The target is an SHSP domain-containing protein from Archaea.

Target sequence: MEPLTHVEEIEDSIIIYVDLPFVRKEDISIYLRGRLLEISAVTKVSVEKFNFGVFHRREEMKKFRKVFSLPYEVEPHSAKAKYQNGILKITLKKKVKREEIKVR

Starting nanobody (VHH), numbered sequentially along the chain and not by an antibody scheme: QVQLQESGGGLVQPGGSLRLSCAASGSIISGNNVGWYRQAPGKQREPVAISLTETIGLYAEPVKGRFTISRDNAQNKVYLQMNSLKPEDTAVYYCWLYEFATGRQSWGQGTQVTVSS

In silico complex, binder last:
Amino acid sequence: MEPLTHVEEIEDSIIIYVDLPFVRKEDISIYLRGRLLEISAVTKVSVEKFNFGVFHRREEMKKFRKVFSLPYEVEPHSAKAKYQNGILKITLKKKVKREEIKVR
Amino acid sequence: QVQLQESGGGLVQPGGSLRLSCAASGSIISGNNVGWYRQAPGKQREPVAISLTETIGLYAEPVKGRFTISRDNAQNKVYLQMNSLKPEDTAVYYCWLYEFATGRQSWGQGTQVTVSS
Repeated sequence: MEPLTHVEEIEDSIIIYVDLPFVRKEDISIYLRGRLLEISAVTKVSVEKFNFGVFHRREEMKKFRKVFSLPYEVEPHSAKAKYQNGILKITLKKKVKREEIKVR
Repeated sequence: QVQLQESGGGLVQPGGSLRLSCAASGSIISGNNVGWYRQAPGKQREPVAISLTETIGLYAEPVKGRFTISRDNAQNKVYLQMNSLKPEDTAVYYCWLYEFATGRQSWGQGTQVTVSS
């Protein structure tokens, strides 16, 4: 299942919002390889079904997975994450090669 | 002066498991990024896993599904559970901490992990 996502790019960072309803923080995993960022999570949901007129309730696992192709390389050491109100917010700093050109 | 001390490295067969521990001086891991980097012979030091919160980790793709980072802010420790180990995981593993207030990174002395039959 792919979650709904929104991406904002600001001056030196990219902010990624992922809609992960009913997920616990400890069940969220983030993977990074170069410019590929993967978010995965699992949640348990209650499922109700009828069987010969009888109501049954059980827990089922729902898996969320999304892979982003980032527009640039990022610095993982300063990454931030916050999960609140069913939304995961990830902030990643742009990896910038600093070649200072001195003006004379 | 931040002090980070790793333990739990060793020699293990392919498919085996190891649990790395890192003890930090003081109450420094709360509110900061802490985790593990590794360096194989002849290669650059690379990130393996970073604990971003008490519960959310950021992982390098090669360790996906095999490694799990966790932290204990009260005891000022971070752990790396390494399962399904492969020969390419052979490296020196460094405990690492990033201080948001200063922008400083701190490193442990490293612990050797060798995956070989």

All structures and effects described here come from computation, and none was measured by experiment.

In the first round, with the starting nanobody as the template, glycine 57 is changed to isoleucine. The substitution is strongly disfavored by the calculation. Gly57 lies in CDR2 and forms a backbone hydrogen bond with Ile30, on a strand of the target. With isoleucine in its place, the nanobody cannot be positioned reliably on the target. A bulky side chain that branches close to the backbone may disturb the pairing of the two chains, although there are no new contacts to confirm this.

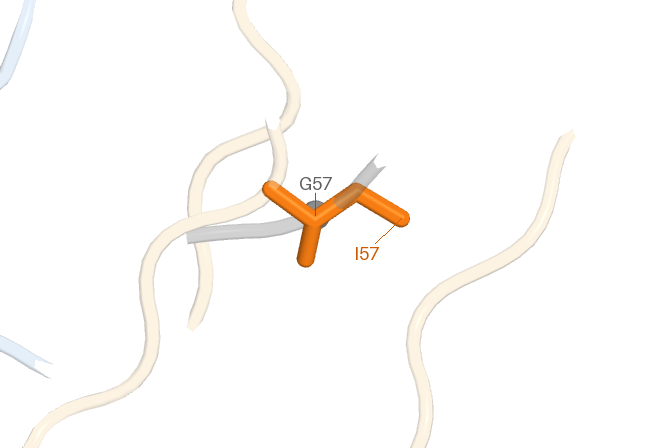
Glycine 57 to isoleucine, laid onto the template's pose with no target residue near enough to draw; in the close-ups the old side chain is gray, the new one orange and target residues blue. Each close-up shows one of several predicted models, with close polar atoms joined by dashes; the text goes by what most predictions agree on, which may be fewer bonds.

The second round combines glycine 57 to isoleucine with tyrosine 59 to phenylalanine. The pair is predicted to impair binding severely. In the template, Tyr59 of CDR2 makes backbone hydrogen bonds with the target's Ile30 and Leu32 and rests against its Tyr31. The variant has no well-defined binding mode. Since Ile57 is already damaging alone, the result says little about the value of the tyrosine hydroxyl.

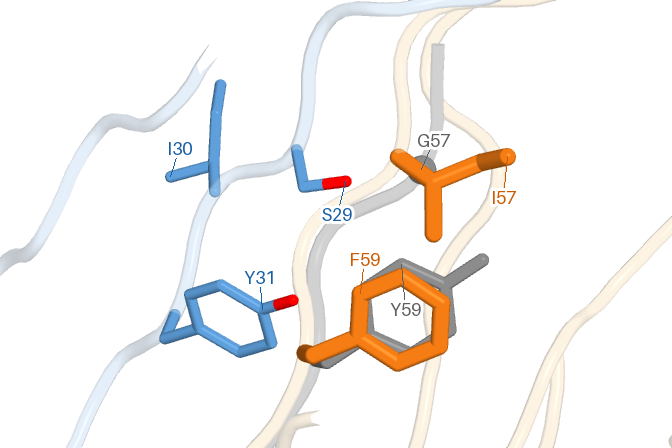
Glycine 57 to isoleucine and tyrosine 59 to phenylalanine, with target Ser29, Ile30 and Tyr31.

Next, asparagine 33 becomes aspartate and threonine 55 becomes arginine. The calculation disfavors this combination by a wide margin. Asn33, in CDR1, hydrogen-bonds to the backbone of His77 and Ala79 in a target loop, while Thr55, in CDR2, lies against the target's Lys25 and Glu26. Aspartate lacks the amide that lets asparagine donate hydrogen bonds, and arginine brings a long, positive side chain to a patch of mixed charge. Either could explain why the modelled complex becomes uncertain.

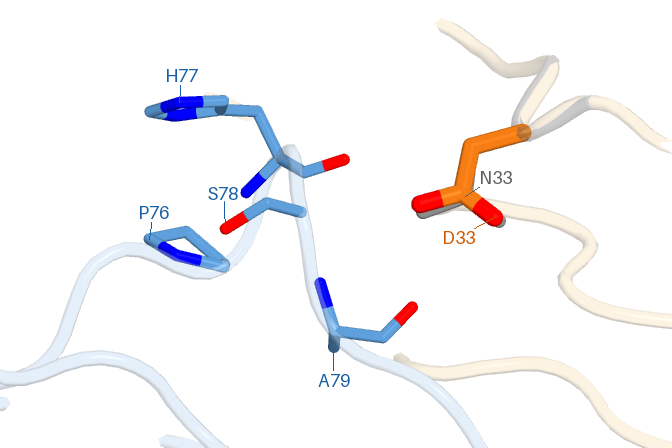
Asparagine 33 to aspartate, laid onto the template's pose beside target Pro76, His77, Ser78 and Ala79.

Changing tyrosine 98 to arginine in round four is predicted to weaken binding greatly. Tyr98 belongs to CDR3 and covers His77 and Ser78 of the same target loop. No dependable placement is found for the arginine variant. A flat, fairly rigid ring probably suits this surface better than a flexible, charged chain, for which neither target residue offers an acidic partner.

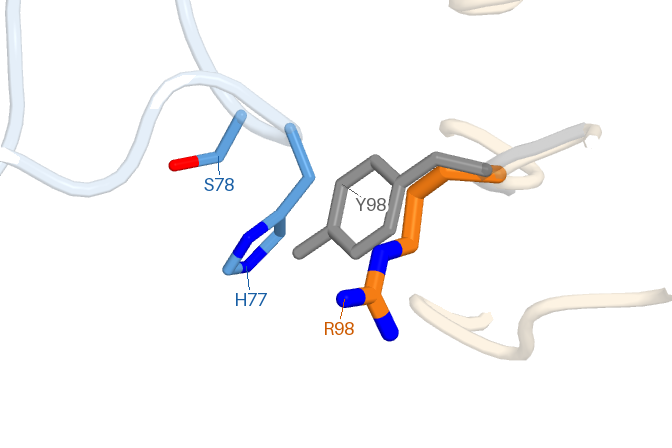
Tyrosine 98 to arginine, laid onto the template's pose beside target His77 and Ser78.

Round five takes isoleucine 50 to serine, which is disfavored by the calculation. Ile50, in CDR2, makes a nonpolar contact with the ring of the target's Pro76. Serine is short and polar and would be unlikely to preserve that contact, which may be why the variant's position on the target is left in doubt.

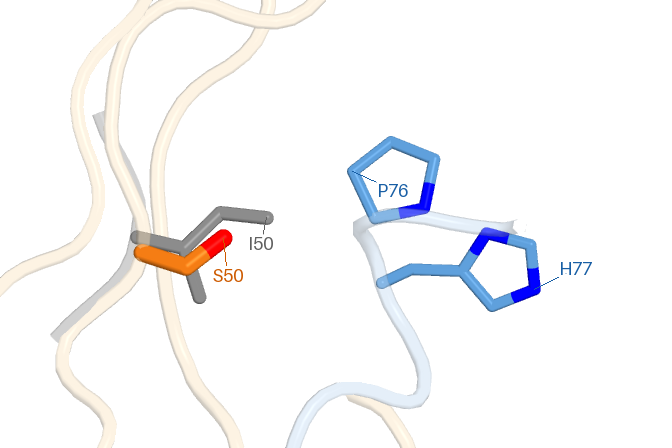
Isoleucine 50 to serine, with target Pro76 and His77.

In round six, tyrosine 59 is replaced by valine, and binding is predicted to suffer heavily. Valine could in principle keep the backbone hydrogen bonds to the target's Ile30 and Leu32, yet no convincing complex emerges. The side chain therefore seems to matter as well. Valine offers much less surface to the target's Tyr31, and it may also give less support to the nanobody's own strand.

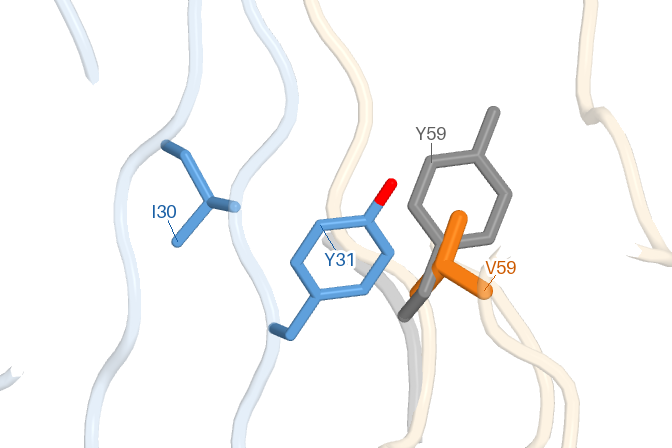
Tyrosine 59 to valine, laid onto the template's pose beside target Ile30 and Tyr31.

Round seven pairs threonine 55 to leucine with isoleucine 56 to valine. Together they are predicted to improve binding, and the variant becomes the template. Leu55 still touches the target's Glu26 but gives up the threonine's contact with Lys25. Val56, also in CDR2, keeps the isoleucine's contacts with target Ile30 and Ala81 and adds Ile28. Nearby, the nanobody's Gly57 gains a backbone hydrogen bond with target Ile28, and its Tyr59 now meets target Ser29. CDR2 appears to settle more fully along the strand, but this round alone cannot assign the gain to either substitution.

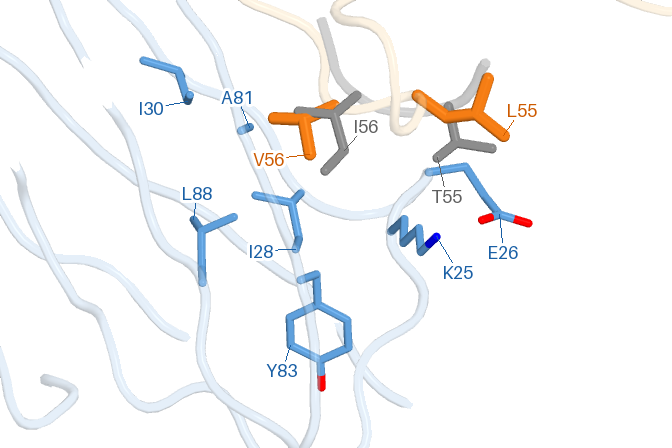
Threonine 55 to leucine and isoleucine 56 to valine, with target Lys25, Glu26, Ile28, Ile30, Ala81, Tyr83 and Leu88.

Glycine 57 to tyrosine, the substitution of round eight, is heavily disfavored by the calculation. In this template, Gly57 pairs through its backbone with both Ile28 and Ile30 of the target, whereas the tyrosine variant finds no clear way to bind. As with isoleucine, a large side chain seems hard to accommodate where the two backbones run so close together.

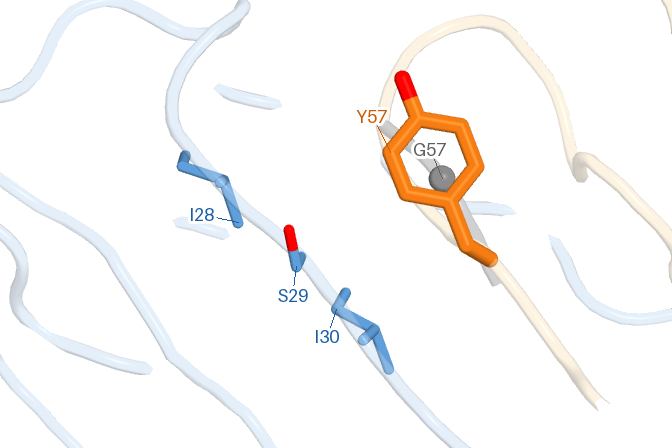
Glycine 57 to tyrosine, with target Ile28, Ser29 and Ile30.

Round nine returns valine 56 to isoleucine. The calculation favors the reversion, and it is carried forward. Ile56 touches target Ile28, Ile30 and Ala81 just as valine does, and its extra carbon may fill this hydrophobic site more completely. The hydrogen bond from the nanobody's Gly57 to target Ile28 disappears, so that bond is evidently dispensable. The new template differs from the starting nanobody only by Leu55, which shows that the leucine is beneficial by itself in the calculation, although its contacts do not reveal why.

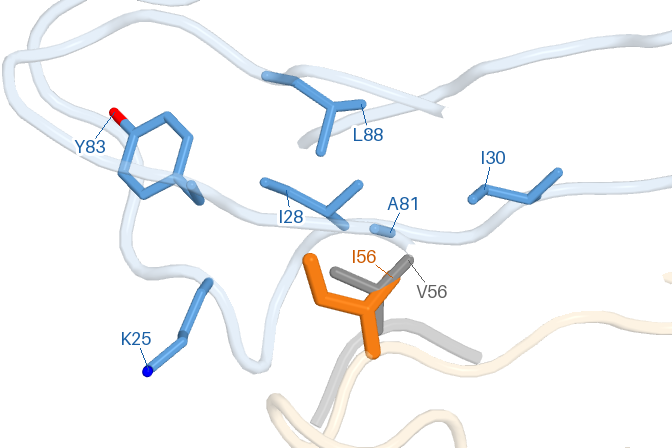
Valine 56 to isoleucine, with target Lys25, Ile28, Ile30, Ala81, Tyr83 and Leu88.

In round ten, isoleucine 50 becomes tyrosine, with a large predicted loss of binding. Where isoleucine sits against the target's Pro76, the aromatic variant yields no trustworthy arrangement of the two proteins. Tyrosine often packs well on proline, but here it may simply lack room. Taken with the serine result, this suggests that the position needs a nonpolar side chain of moderate size.

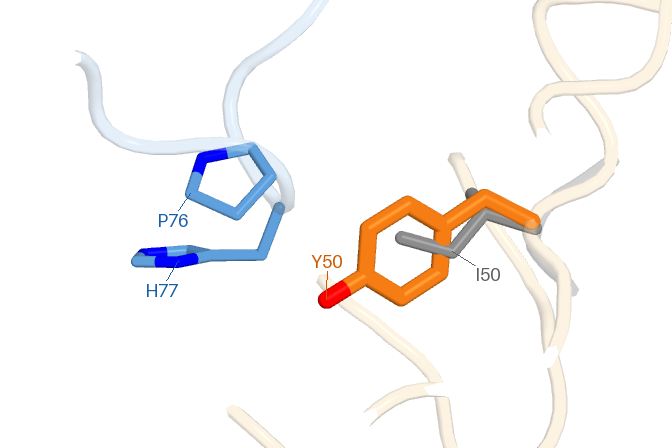
Isoleucine 50 to tyrosine, with target Pro76 and His77.

Round eleven changes glycine 57 to proline. This is predicted to strengthen binding, and the variant takes over as the template. Pro57 retains the backbone hydrogen bond with target Ile30, presumably through its carbonyl, since proline has no amide hydrogen to donate. Its ring also makes a new contact with target Ser29. The gain comes even though the nanobody's Ile56 loses touch with target Ile28, and its Tyr59 with Ser29. Unlike isoleucine and tyrosine, proline folds its side chain compactly back onto the backbone, and it may hold CDR2 in a shape suited to pairing with the strand.

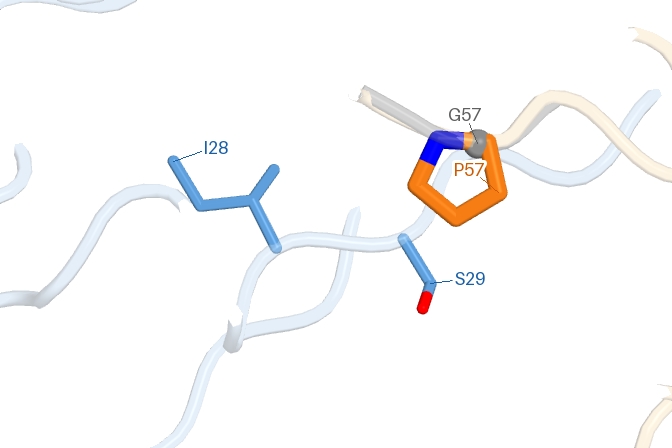
Glycine 57 to proline, with target Ile28 and Ser29.

Asparagine 33 to serine follows in round twelve and is sharply disfavored by the calculation. The template's hydrogen bonds from Asn33 to the backbone of target His77 and Ala79 give way to a complex that cannot be modelled with confidence. Serine can form hydrogen bonds too, but its shorter side chain probably cannot bridge these backbone groups. Because the substitution stands alone, it establishes the importance of Asn33 more firmly than the earlier pair containing aspartate.

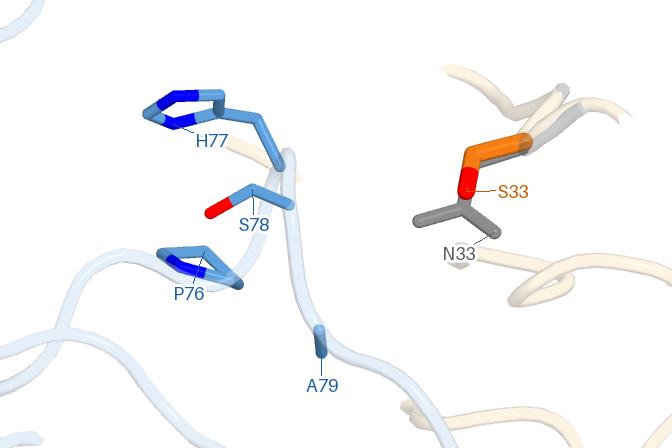
Asparagine 33 to serine, laid onto the template's pose beside target Pro76, His77, Ser78 and Ala79.

Round thirteen introduces leucine 52 to histidine together with leucine 58 to tyrosine, both in CDR2. Predicted binding is greatly impaired. In the template, Leu52 lies on the target's Ala79 and Ala81, and Leu58 on its Ile30. Both substitutions bring rings with polar groups to a nonpolar surface, and the variant's placement is unresolved. Crowding or the burial of polar atoms is a plausible cause, but the two effects cannot be traced to one position.

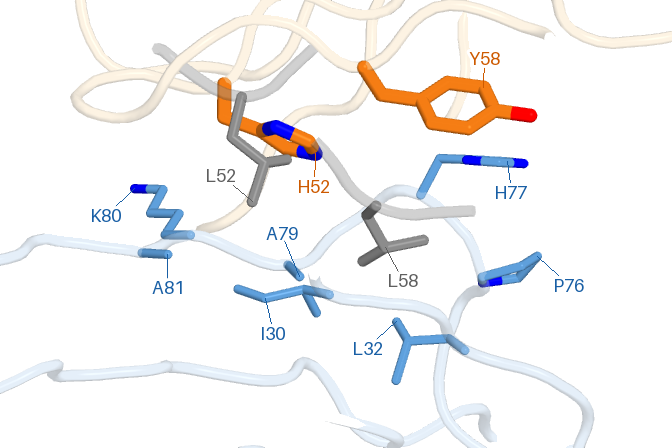
Leucine 52 to histidine and leucine 58 to tyrosine, with target Ile30, Leu32, Pro76, His77, Ala79, Lys80 and Ala81.

In round fourteen, threonine 53 is exchanged for aspartate, a substitution the calculation strongly disfavors. Neither residue at this CDR2 position makes a persistent contact with the target. However, the neighboring Glu54 of the nanobody loses its salt bridge with target Lys25. The effect is thus likely to be indirect: a second negative charge beside the glutamate may displace it or alter the shape of the loop.

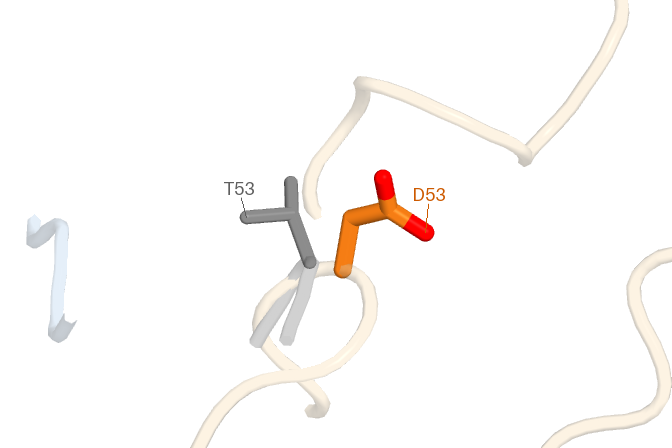
Threonine 53 to aspartate, with no target residue near enough to draw.

Round fifteen changes tryptophan 96 to glutamine and tyrosine 98 to isoleucine. The double substitution is predicted to impair binding substantially. Both CDR3 rings press on the target's His77 in the template, and Tyr98 extends to Ser78. Without them, no reliable complex is obtained. Their separate contributions are not resolved, but the result agrees with the arginine variant in suggesting that this loop favors aromatic partners.

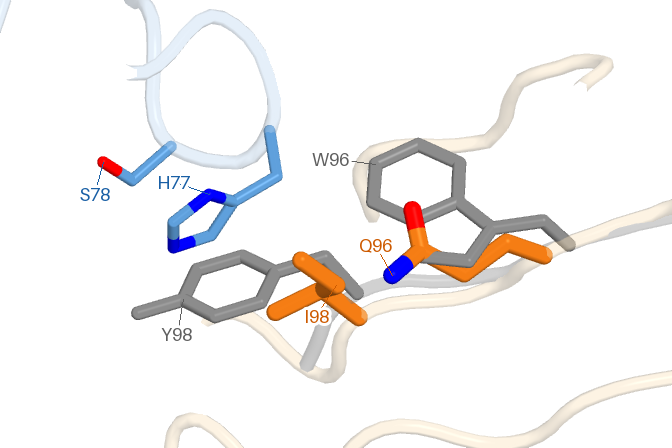
Tryptophan 96 to glutamine and tyrosine 98 to isoleucine, laid onto the template's pose beside target His77 and Ser78.

Alanine 101 to serine, in round sixteen, leaves predicted binding essentially unchanged, and the template is kept. This CDR3 position has no lasting contact with the target as either residue, so the added hydroxyl appears to have nothing to gain or disturb there.

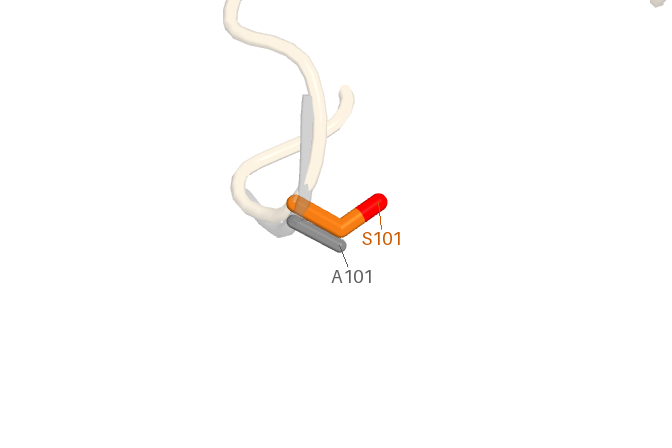
Alanine 101 to serine, with no target residue near enough to draw.

The best design overall is the template from round eleven, which carries threonine 55 to leucine and glycine 57 to proline. Its interface is modelled with confidence, and it is predicted to bind far better than the starting nanobody.

Final sequence: QVQLQESGGGLVQPGGSLRLSCAASGSIISGNNVGWYRQAPGKQREPVAISLTELIPLYAEPVKGRFTISRDNAQNKVYLQMNSLKPEDTAVYYCWLYEFATGRQSWGQGTQVTVSS

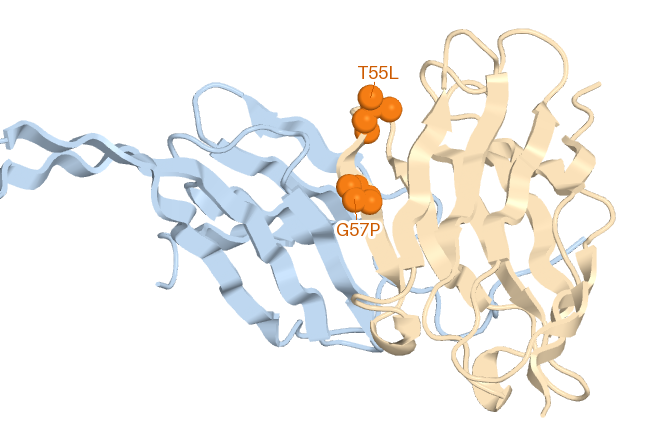
The whole final complex, with the target pale blue, the nanobody pale orange and the side chains that differ from the start shown as orange spheres.

The predictions favor a binder that pairs its backbone with the target strand at Ile30 and Leu32. In the nanobody, Pro57 and Tyr59 supply this pairing, with compact proline preferred to glycine and the tyrosine ring lying on target Tyr31. Aliphatic side chains cover the adjoining nonpolar surface: Ile56 on target Ile30 and Ala81, Leu58 on Ile30, Leu52 on Ala79 and Ala81, and Ile50 on Pro76. Isoleucine is preferred to valine at 56, and leucine to threonine at 55, although Leu55 has no steady target contact in the final model.

Along the target segment from His77 to Lys80, the predictions favor the amide of Asn33 for bonding to the backbone, with the rings of Trp96, Tyr98 and Phe100 around it. Complementary charges complete the modelled interface, with nanobody Glu54, Glu61 and Lys64 forming salt bridges to target Lys25, Arg33 and Glu38, respectively. These three positions and Phe100 were not varied, so their roles rest on the structure alone.

The calculation argues against bulky side chains at 57, a much smaller or larger residue at 50, a shorter one at 33, loss of the aromatic ring at 59 or 98, and polar rings at 52 and 58 together. It also disfavors aspartate at 53, a reminder that a residue need not touch the target to affect those that do.